User: My target is a STAS/SEC14 domain-containing protein from Moritella: MITIINLSEANLFINLSKTITHSDYENVLEPVINDILKQHSQINVCVIFADDFSGLEFHALIDDAMMGIKYWQYWHKIALVSEPKWLHSIATAIEAINPITVETFSTILQAELWFNEEEYF

My starting nanobody is: QVQLQESGGGLVQAGGSLRLTCALSERISSISILGWFRQPPGKEREFVASLSVRDDDTHYTDSVKGRFTISRDNAENTLYLQMNSLKTEDTAVYYCAAIKDAGVLSMFGGVYWGQGTQVTVSS

Modelled complex:
């Protein structure tokens, strides 16, 4: 299940719980991303992994990949908030493959502070 | 870093067959999911078929079930799409794709893409 926790400007906060489905991408995530892109050219995403998160159904793995194709130019800062230590391996792999900046945090507040840091260049 | 190169596209009459080939720069055993996508003229890129490397589980979009077969050859580091009973609606640029570490984060750039091969089906 993908749940929108918060949205402020181009800062999107999502919670992942239980098994992620095709409906989560089609009816929850993609509509919100499209709404953000009406007014912004880049999106910051904070992903929070709930304790009961159990992975993606197979169609959702494909939906995830398709989102990558469709929106690849819009991702800016990706924050991961979770207990699972495997998230560091995923964040490292993403940075090694793409120029997207990915960071991990213990709290949502830390992610919010990072999203709102000023860039002087 | 996974590099992908498609080949085997071309012009074929409806009812004909083509076999697409995708060469990978890494061993297939290091990949989680392999797939084929296509972009029809004037449309967005769409899913065609996928293969889970771990268990050889396959999935197809409804419009190609029974006509297309995804397969792989580990020794050749090659992914295939066998396309039979081709229809004019199958006309598209076909892309192979690899998801090295499958998960929710593939959308942020965990997908490797080839450059595409044109398939044109004439009536």
């Amino acid at each position: 299940m993908i749940t929108i926790i918060n949205l402020s400007e181009a800062n999107l906060f999502i919670n992942l719980s239980k098994t992620i489905t095709h409906s989560d991408y089609e009816n929850v995530l993609e509509p919100v991303i499209n709404d953000i892109l009406k007014q912004h050219s880049q999106i910051n995403v904070c992903v929070i992994f709930a304790d009961d998160f159990s992975g993606l159904e197979f169609h959702a793995l494909i939906d995830d990949a398709m989102m990558g194709i469709k929106y690849w130019q819009y991702w800016h800062k990706i924050a991961l908030v979770s207990e699972p230590k495997w998230l560091h391996s995923i964040a490292t792999a993403i940075e090694a493959i793409n120029p997207i900046t990915v960071e991990t945090f213990s709290t949502i507040l830390q992610a919010e502070l990072w999203f709102n840091e000023e860039e002087y260049f | 870093q996974v590099q992908l190169q498609e080949s085997g596209g071309g012009l074929v009459q409806a009812g004909g067959s083509l076999r697409l080939t995708c060469a990978l720069s890494e061993r297939i055993s290091s990949i989680s999911i392999l797939g084929w996508f296509r972009q029809p003229p004037g449309k967005e890129r769409e899913f065609v078929a996928s293969l889970s490397v771990r268990d050889d589980d396959t999935h197809y979009t409804d419009s190609v079930k029974g006509r297309f077969t995804i397969s792989r050859d580990n020794a050749e580091n090659t992914l295939y799409l066998q396309m039979n009973s081709l229809k004019t609606e199958d006309t598209a640029v076909y892309y192979c794709a690899a998801i090295k570490d499958a998960g929710v984060l593939s959308m942020f750039g965990g997908v490797y893409w080839g450059q595409g091969t044109q398939v044109t089906v004439s009536s």

How does it sit on the target?

Reply: It has no reliably predicted placement. Every structure here, and every gain, loss or tie, is a computational estimate rather than a measurement. Numbering runs sequentially along each chain, without an antibody scheme. Mutations are always in the nanobody, made on the parent, the best design so far.

User: Rate L105Y+M107L+F108Y as positive, negative or null for affinity.

Reply: Negative, most likely. These CDR3 mutations introduce two tyrosines and swap flexible methionine for branched leucine, but with neither design dependably placed, contacts cannot explain the predicted loss.

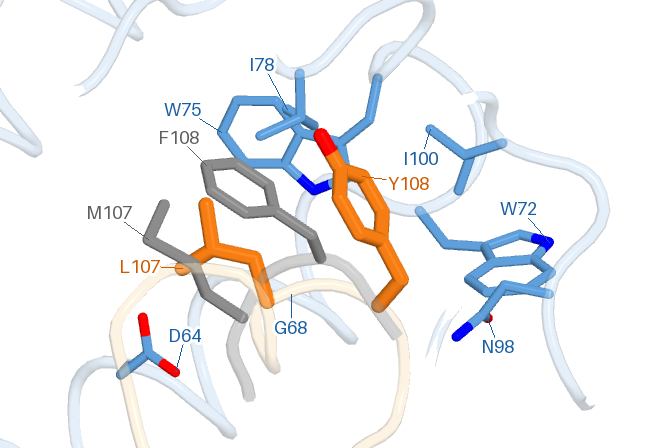
M107L+F108Y, with old side chains gray, new ones orange, and target residues, including D64, W75 and I78, blue. These views use one predicted model apiece and draw its polar contacts as dashes; only those that persist from model to model count as bonds in the text.

User: Should I prioritize G109I+G110I+Y112F?

Reply: No, predicted binding falls. Two CDR3 glycines become bulky and a tyrosine loses its hydroxyl. The loop may lose useful flexibility, though its placement remains uncertain.

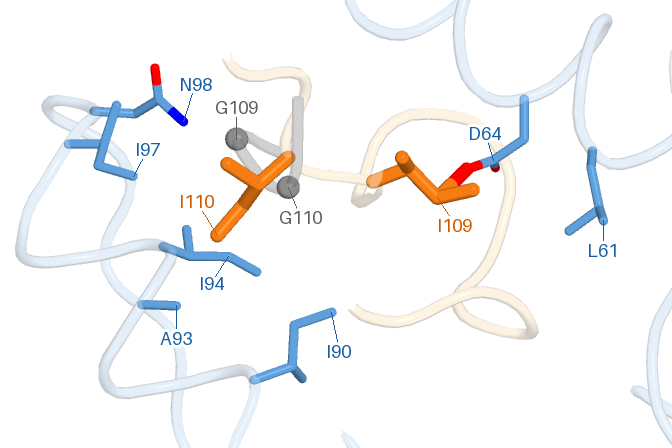
G109I+G110I near target I90, I94 and I97, with the parent overlaid on the new pose.

User: Does G109Y+G110I bind more tightly than the parent?

Reply: No, less tightly, by prediction. Replacing both glycines hurts even with Y112 intact, and there is still no trustworthy pose to inspect.

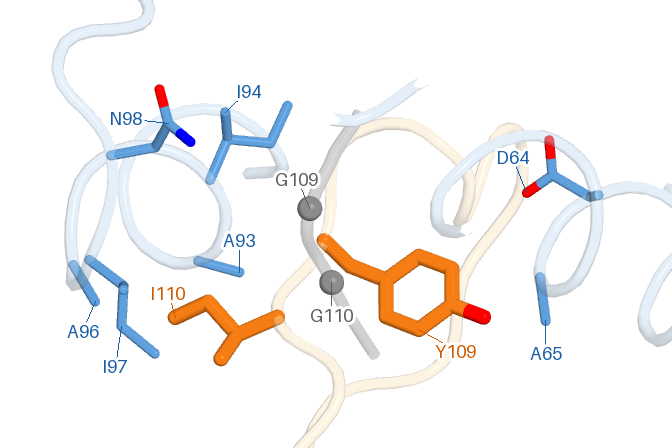
G109Y+G110I near target A93, I94 and I97.

User: How would you rate I33P+G103V?

Reply: Null, most likely, for predicted affinity. Proline in CDR1 and valine in CDR3 both restrict the backbone, but no clear placement emerges. The starting design remains the parent.

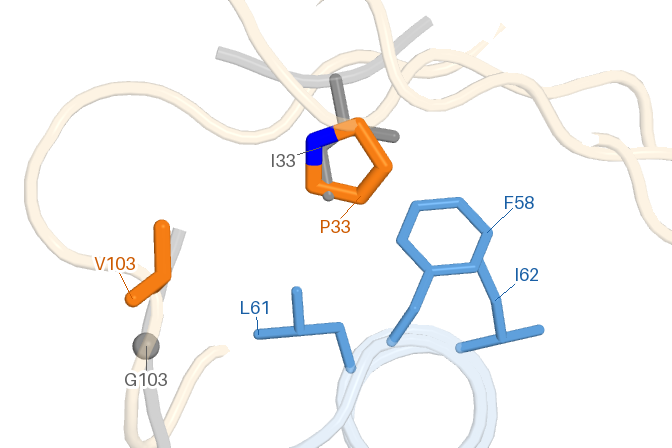
I33P+G103V with target F58, L61 and I62.

User: Is M107N+F108W worth prioritizing?

Reply: No, expected binding falls. In CDR3, hydrophobic methionine becomes a shorter, polar asparagine, and phenylalanine becomes the larger tryptophan. Either could fit poorly, but neither design is placed reliably enough for contacts to explain the loss.

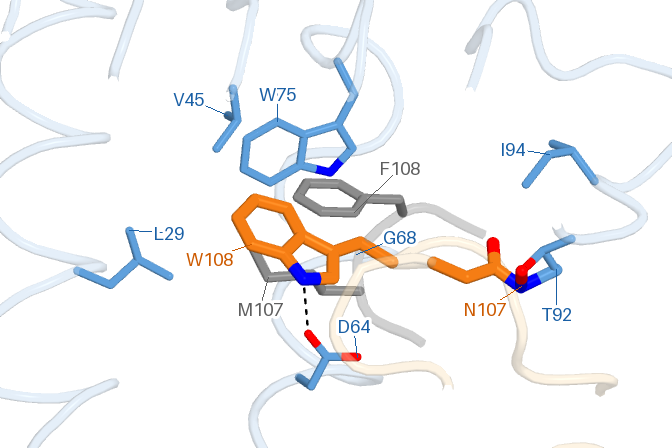
M107N+F108W near target L29, V45, D64 and W75.

User: Does V104I bind more tightly than the parent?

Reply: Yes, more tightly by prediction, and this becomes the parent. The nanobody now has a credible pose, with I104 in CDR3 against target L16, Y25 and F49. Isoleucine's extra carbon plausibly fills this hydrophobic patch better than valine can.

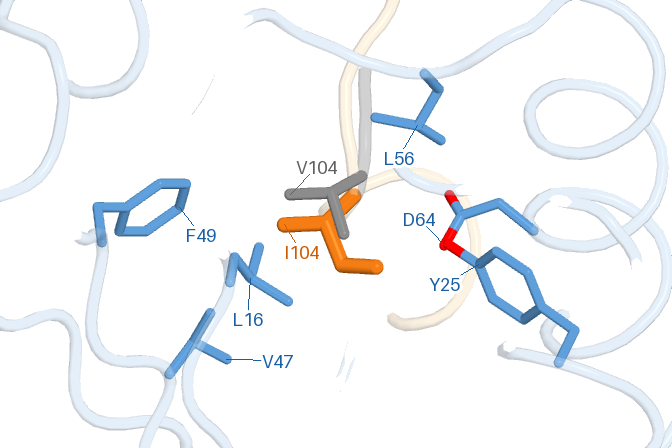
V104I among target L16, Y25 and F49.

User: Positive, negative or null for A102G+G103N?

Reply: Positive in the prediction, and both carry forward. In CDR3, A102 only grazed target L61, while G102 brushes L87 and I90. Position 103 trades several faint contacts for packing against target A93.

The loop seems to resettle: binder S106 gains hydrogen bonds to target D64 and the A65 backbone, although I104 leaves target L16 and F49, and L105 leaves I94. The new bonds may outweigh the lost packing, but neither mutation can be credited alone.

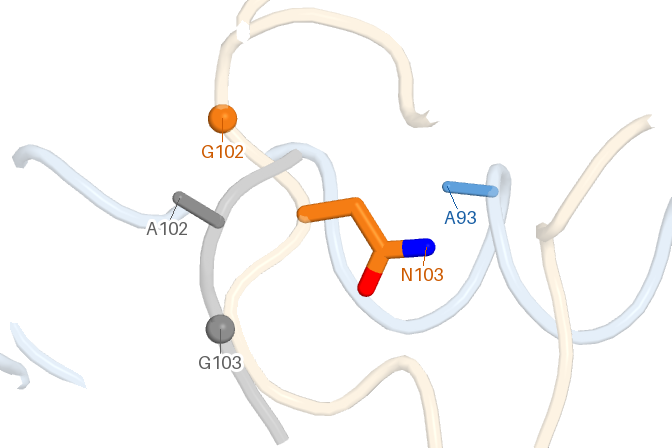
A102G+G103N beside target A93, with the earlier binder overlaid on the new pose.

User: Should I prioritize D57W+G109Y?

Reply: No, expected binding falls sharply. D57 in CDR2 skimmed target F58, and G109 skimmed target I94 and N98. With large aromatics at both positions, the pose becomes unreliable, perhaps through crowding.

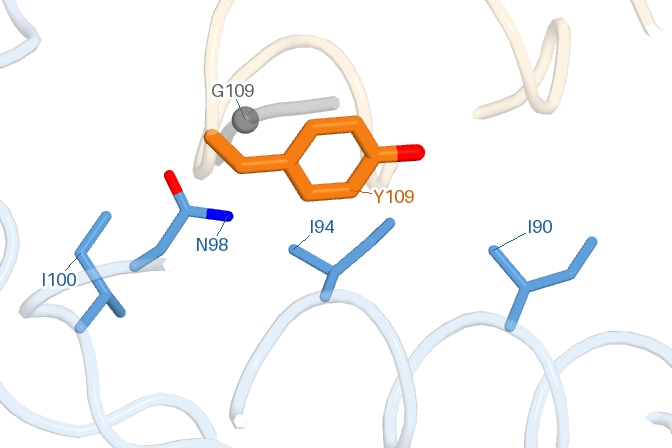
G109Y near target I90, I94 and N98.

User: Does G102L bind more tightly than the parent?

Reply: No, it is modelled to bind less tightly. Where glycine brushed target L87 and I90, leucine rests against L61. Binder I99 gains target A65 and I104 regains L16 and F49, but binder I33, F47 and I104 lose their packing against target L61, I62 and F53, respectively. Leucine seems to shift the interface at a net cost.

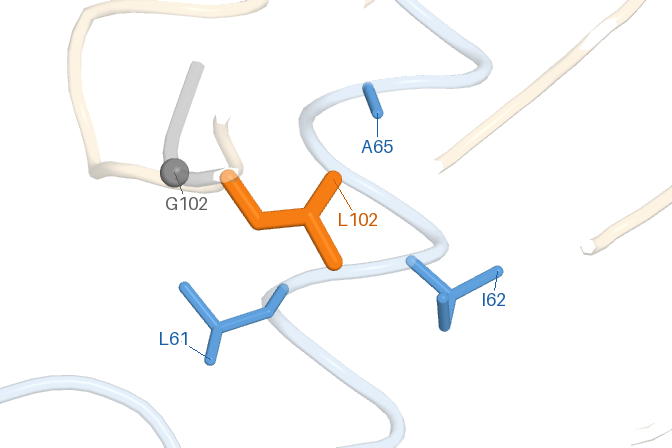
G102L near target L61, I62 and A65, with the parent overlaid on the new pose.

User: Rate G109F for affinity.

Reply: Negative, by prediction. Glycine's faint contacts give way to a ring against target I90 and V102, and framework F47 gains target F58. However, binder M107 loses target W75. Bulk at 109 may displace the neighbouring loop, consistent with the losses in designs carrying isoleucine or tyrosine there.

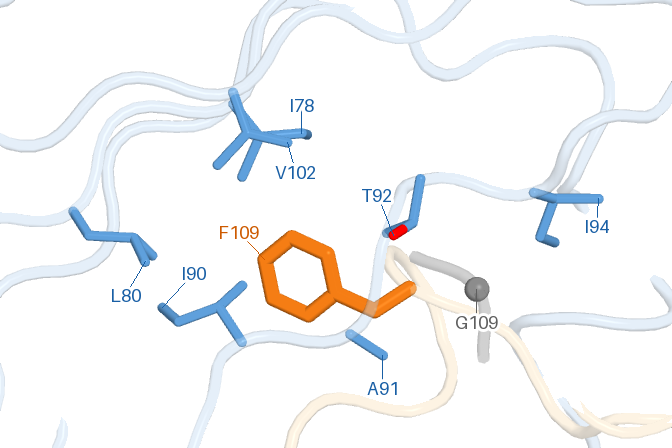
G109F among target I90, I94 and V102.

User: Would you prioritize G102S+I104V?

Reply: No, computed binding drops. I104 lay against target F53, L56, L87 and I90, whereas the shorter valine only skims D64, L87 and I90. S102 just reaches target L61. Binder S106 also loses hydrogen bonds to target D64 and A65, and I33 loses L61. Poorer hydrophobic filling would fit the earlier V104I result, though serine may contribute.

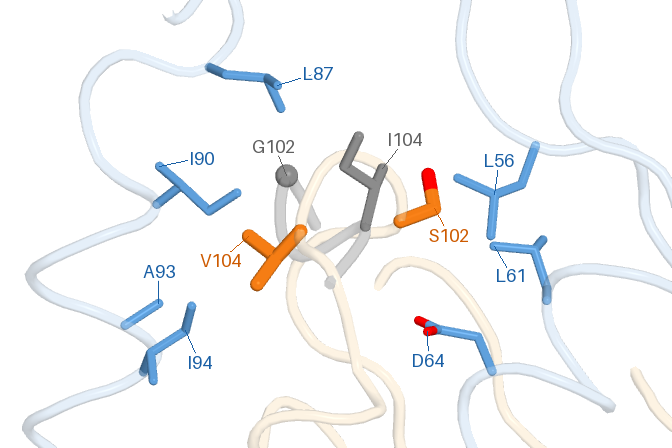
G102S+I104V with target L61, L87 and I90.

User: Does I33L+S106D tighten binding?

Reply: No, it is predicted to weaken it. I33 in CDR1 nestled against target F58, L61 and I62, while leucine holds no steady contact. D106 keeps the backbone hydrogen bond to target D64, but loses serine's other bonds and puts a negative charge beside that aspartate. Lost packing and repulsion could both matter.

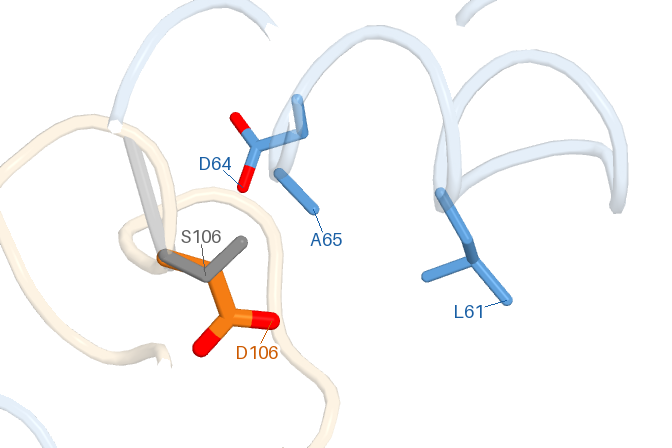
S106D beside target L61, D64 and A65.

User: How do you rate L105E+S106A?

Reply: Positive for predicted affinity, making it the new parent. L105 lay against target I90, and E105 lies against I94, presumably using its carbon stem. A106 gives up serine's side-chain hydrogen bonds but keeps the backbone bond to target D64 and fits against D64 and A65, so the hydroxyl appears dispensable.

Binder D101 also gains a hydrogen bond to target S89, and N103 settles against target F53 and W86, while I104 leaves F53 and L87. The two mutations' shares cannot be separated.

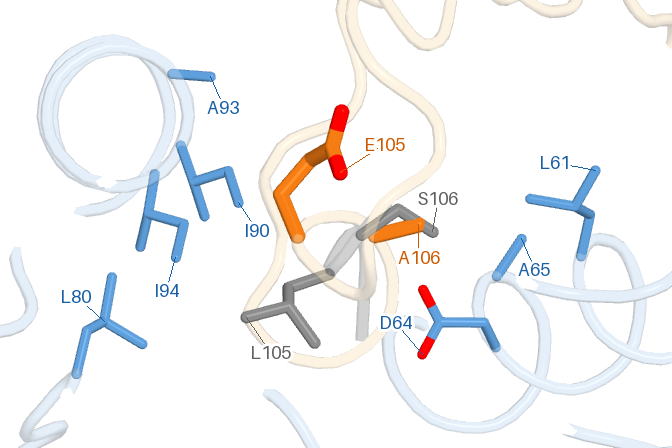
L105E+S106A with target D64, A65, I90 and I94.

User: Should S50F+R54S+K100R be a priority?

Reply: Yes, predicted binding rises, and all three carry forward. S50 in CDR2 hardly reached target F58 and I62, whereas phenylalanine presses against both and L61. Position 54 has no lasting contact before or after, and R100 in CDR3 adds only a light touch on target S89. Binder E105 also gains target I90. An aromatic ring covering a hydrophobic helix is a plausible explanation, but S50F is never tested alone.

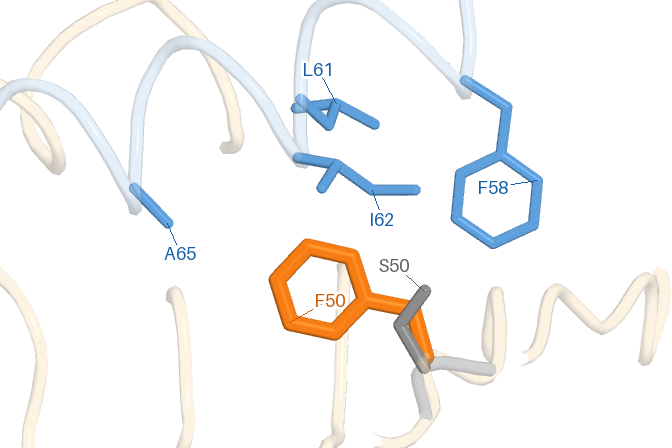
S50F beside target F58, L61 and I62.

User: Does F108W+G110T bind more tightly than the parent?

Reply: No, far less tightly in the prediction. F108 sat among target V45, V47, W75, I78 and I94, with G110 grazing A93, I94 and I97. The new design has no dependable placement. Tryptophan may overfill that pocket, or threonine may crowd the adjacent helix.

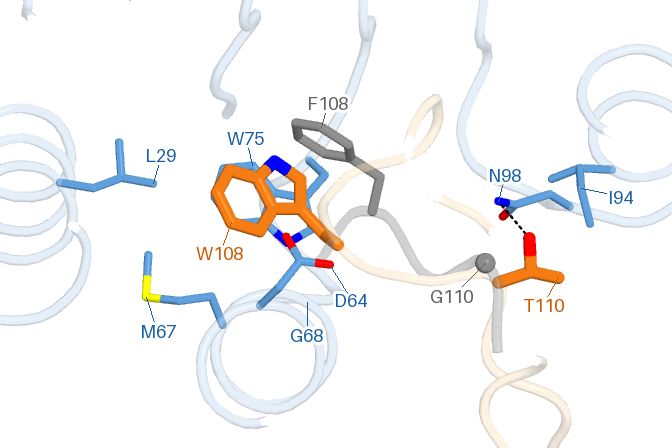
F108W+G110T with target L29, W75 and I94.

User: Rate L51I+H59G+A106L.

Reply: Strongly negative by prediction, and its pose is uncertain. In CDR2, L51 brushed target F58, while binder H59 leaned on the target's F58, H59 and I62. Glycine removes that side chain, and leucine may be too large where A106 met target D64 and A65. Either could contribute.

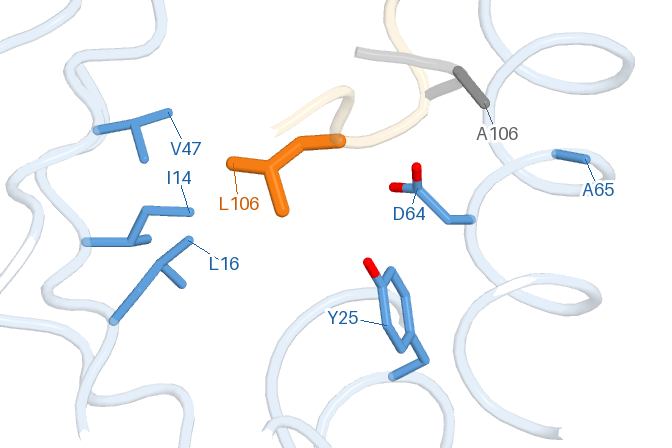
A106L near target Y25, D64 and A65, overlaid on the parent's pose.

User: Should I prioritize N103D+G110S+V111M?

Reply: No, expected binding drops steeply. N103 rested against target F53 and W86, while G110 and V111 lightly touched the target helix around I97. Added charge beside aromatic rings or added bulk beside the helix might be responsible, but there is no reliable new pose to tell which.

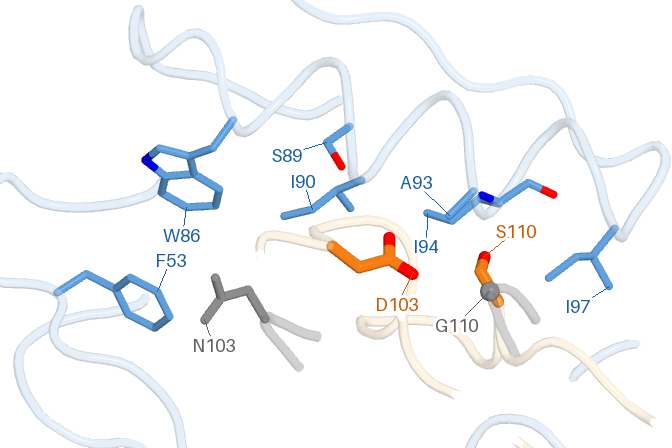
N103D+G110S near target F53, W86 and I97, overlaid on the parent's pose.

User: Does N103M+I104R bind more tightly than the parent?

Reply: No, it is modelled to bind far less tightly, and the placement becomes unclear. I104 occupied a hydrophobic pocket of target L16, V47, F49 and L56, where burying arginine's charge would probably be costly. Methionine may also disturb the fit N103 had against target F53 and W86.

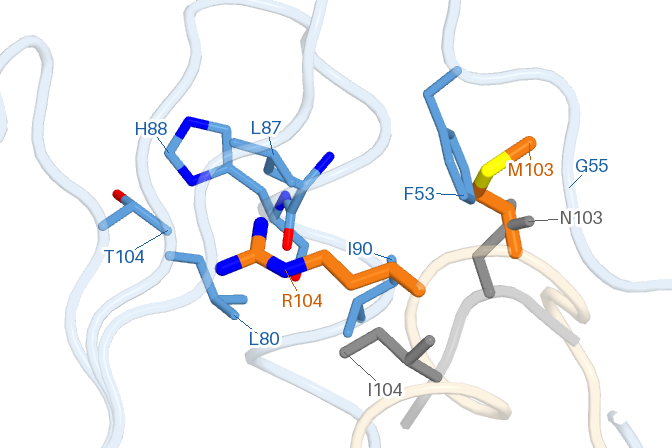
N103M+I104R near target F53, L87 and I90, overlaid on the parent's pose.

User: Which design is best overall?

Reply: The one carrying S50F+R54S+K100R+A102G+G103N+V104I+L105E+S106A. It is predicted to bind far better than the start, with a confidently modelled interface.

Its sequence is: QVQLQESGGGLVQAGGSLRLTCALSERISSISILGWFRQPPGKEREFVAFLSVSDDDTHYTDSVKGRFTISRDNAENTLYLQMNSLKTEDTAVYYCAAIRDGNIEAMFGGVYWGQGTQVTVSS

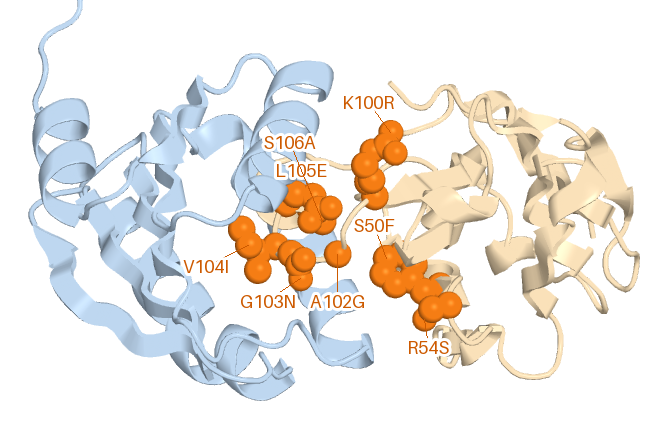
The final complex, with the target pale blue, the binder pale orange and mutated side chains as orange spheres.

User: What does this target want from a binder?

Reply: The predictions favor hydrophobic CDR3 anchors: I104 against target L16, V47, F49 and L56, M107 against target L29, M67 and W75, and F108 in the pocket around target V45 and I78. They favor a small, uncharged residue at 106, where the backbone of binder 106 and 107 hydrogen-bonds to target D64. Polar side chains fit alongside, with D101 bonding to target S89 and N103 meeting target F53 and W86.

The target's helical surface from F58 to I69 suits aromatic and hydrophobic cover. Binder I33, F47, F50 and H59 cover the F58 end, while framework F37 and W113 meet target I69.

The predictions disfavor bulk in place of G102 or G109, each tested alone. Combined mutations suggest, less certainly, avoiding charge or a shorter side chain at 104, acid or bulk at 106, larger rings at 108, and replacement of binder G110 or H59.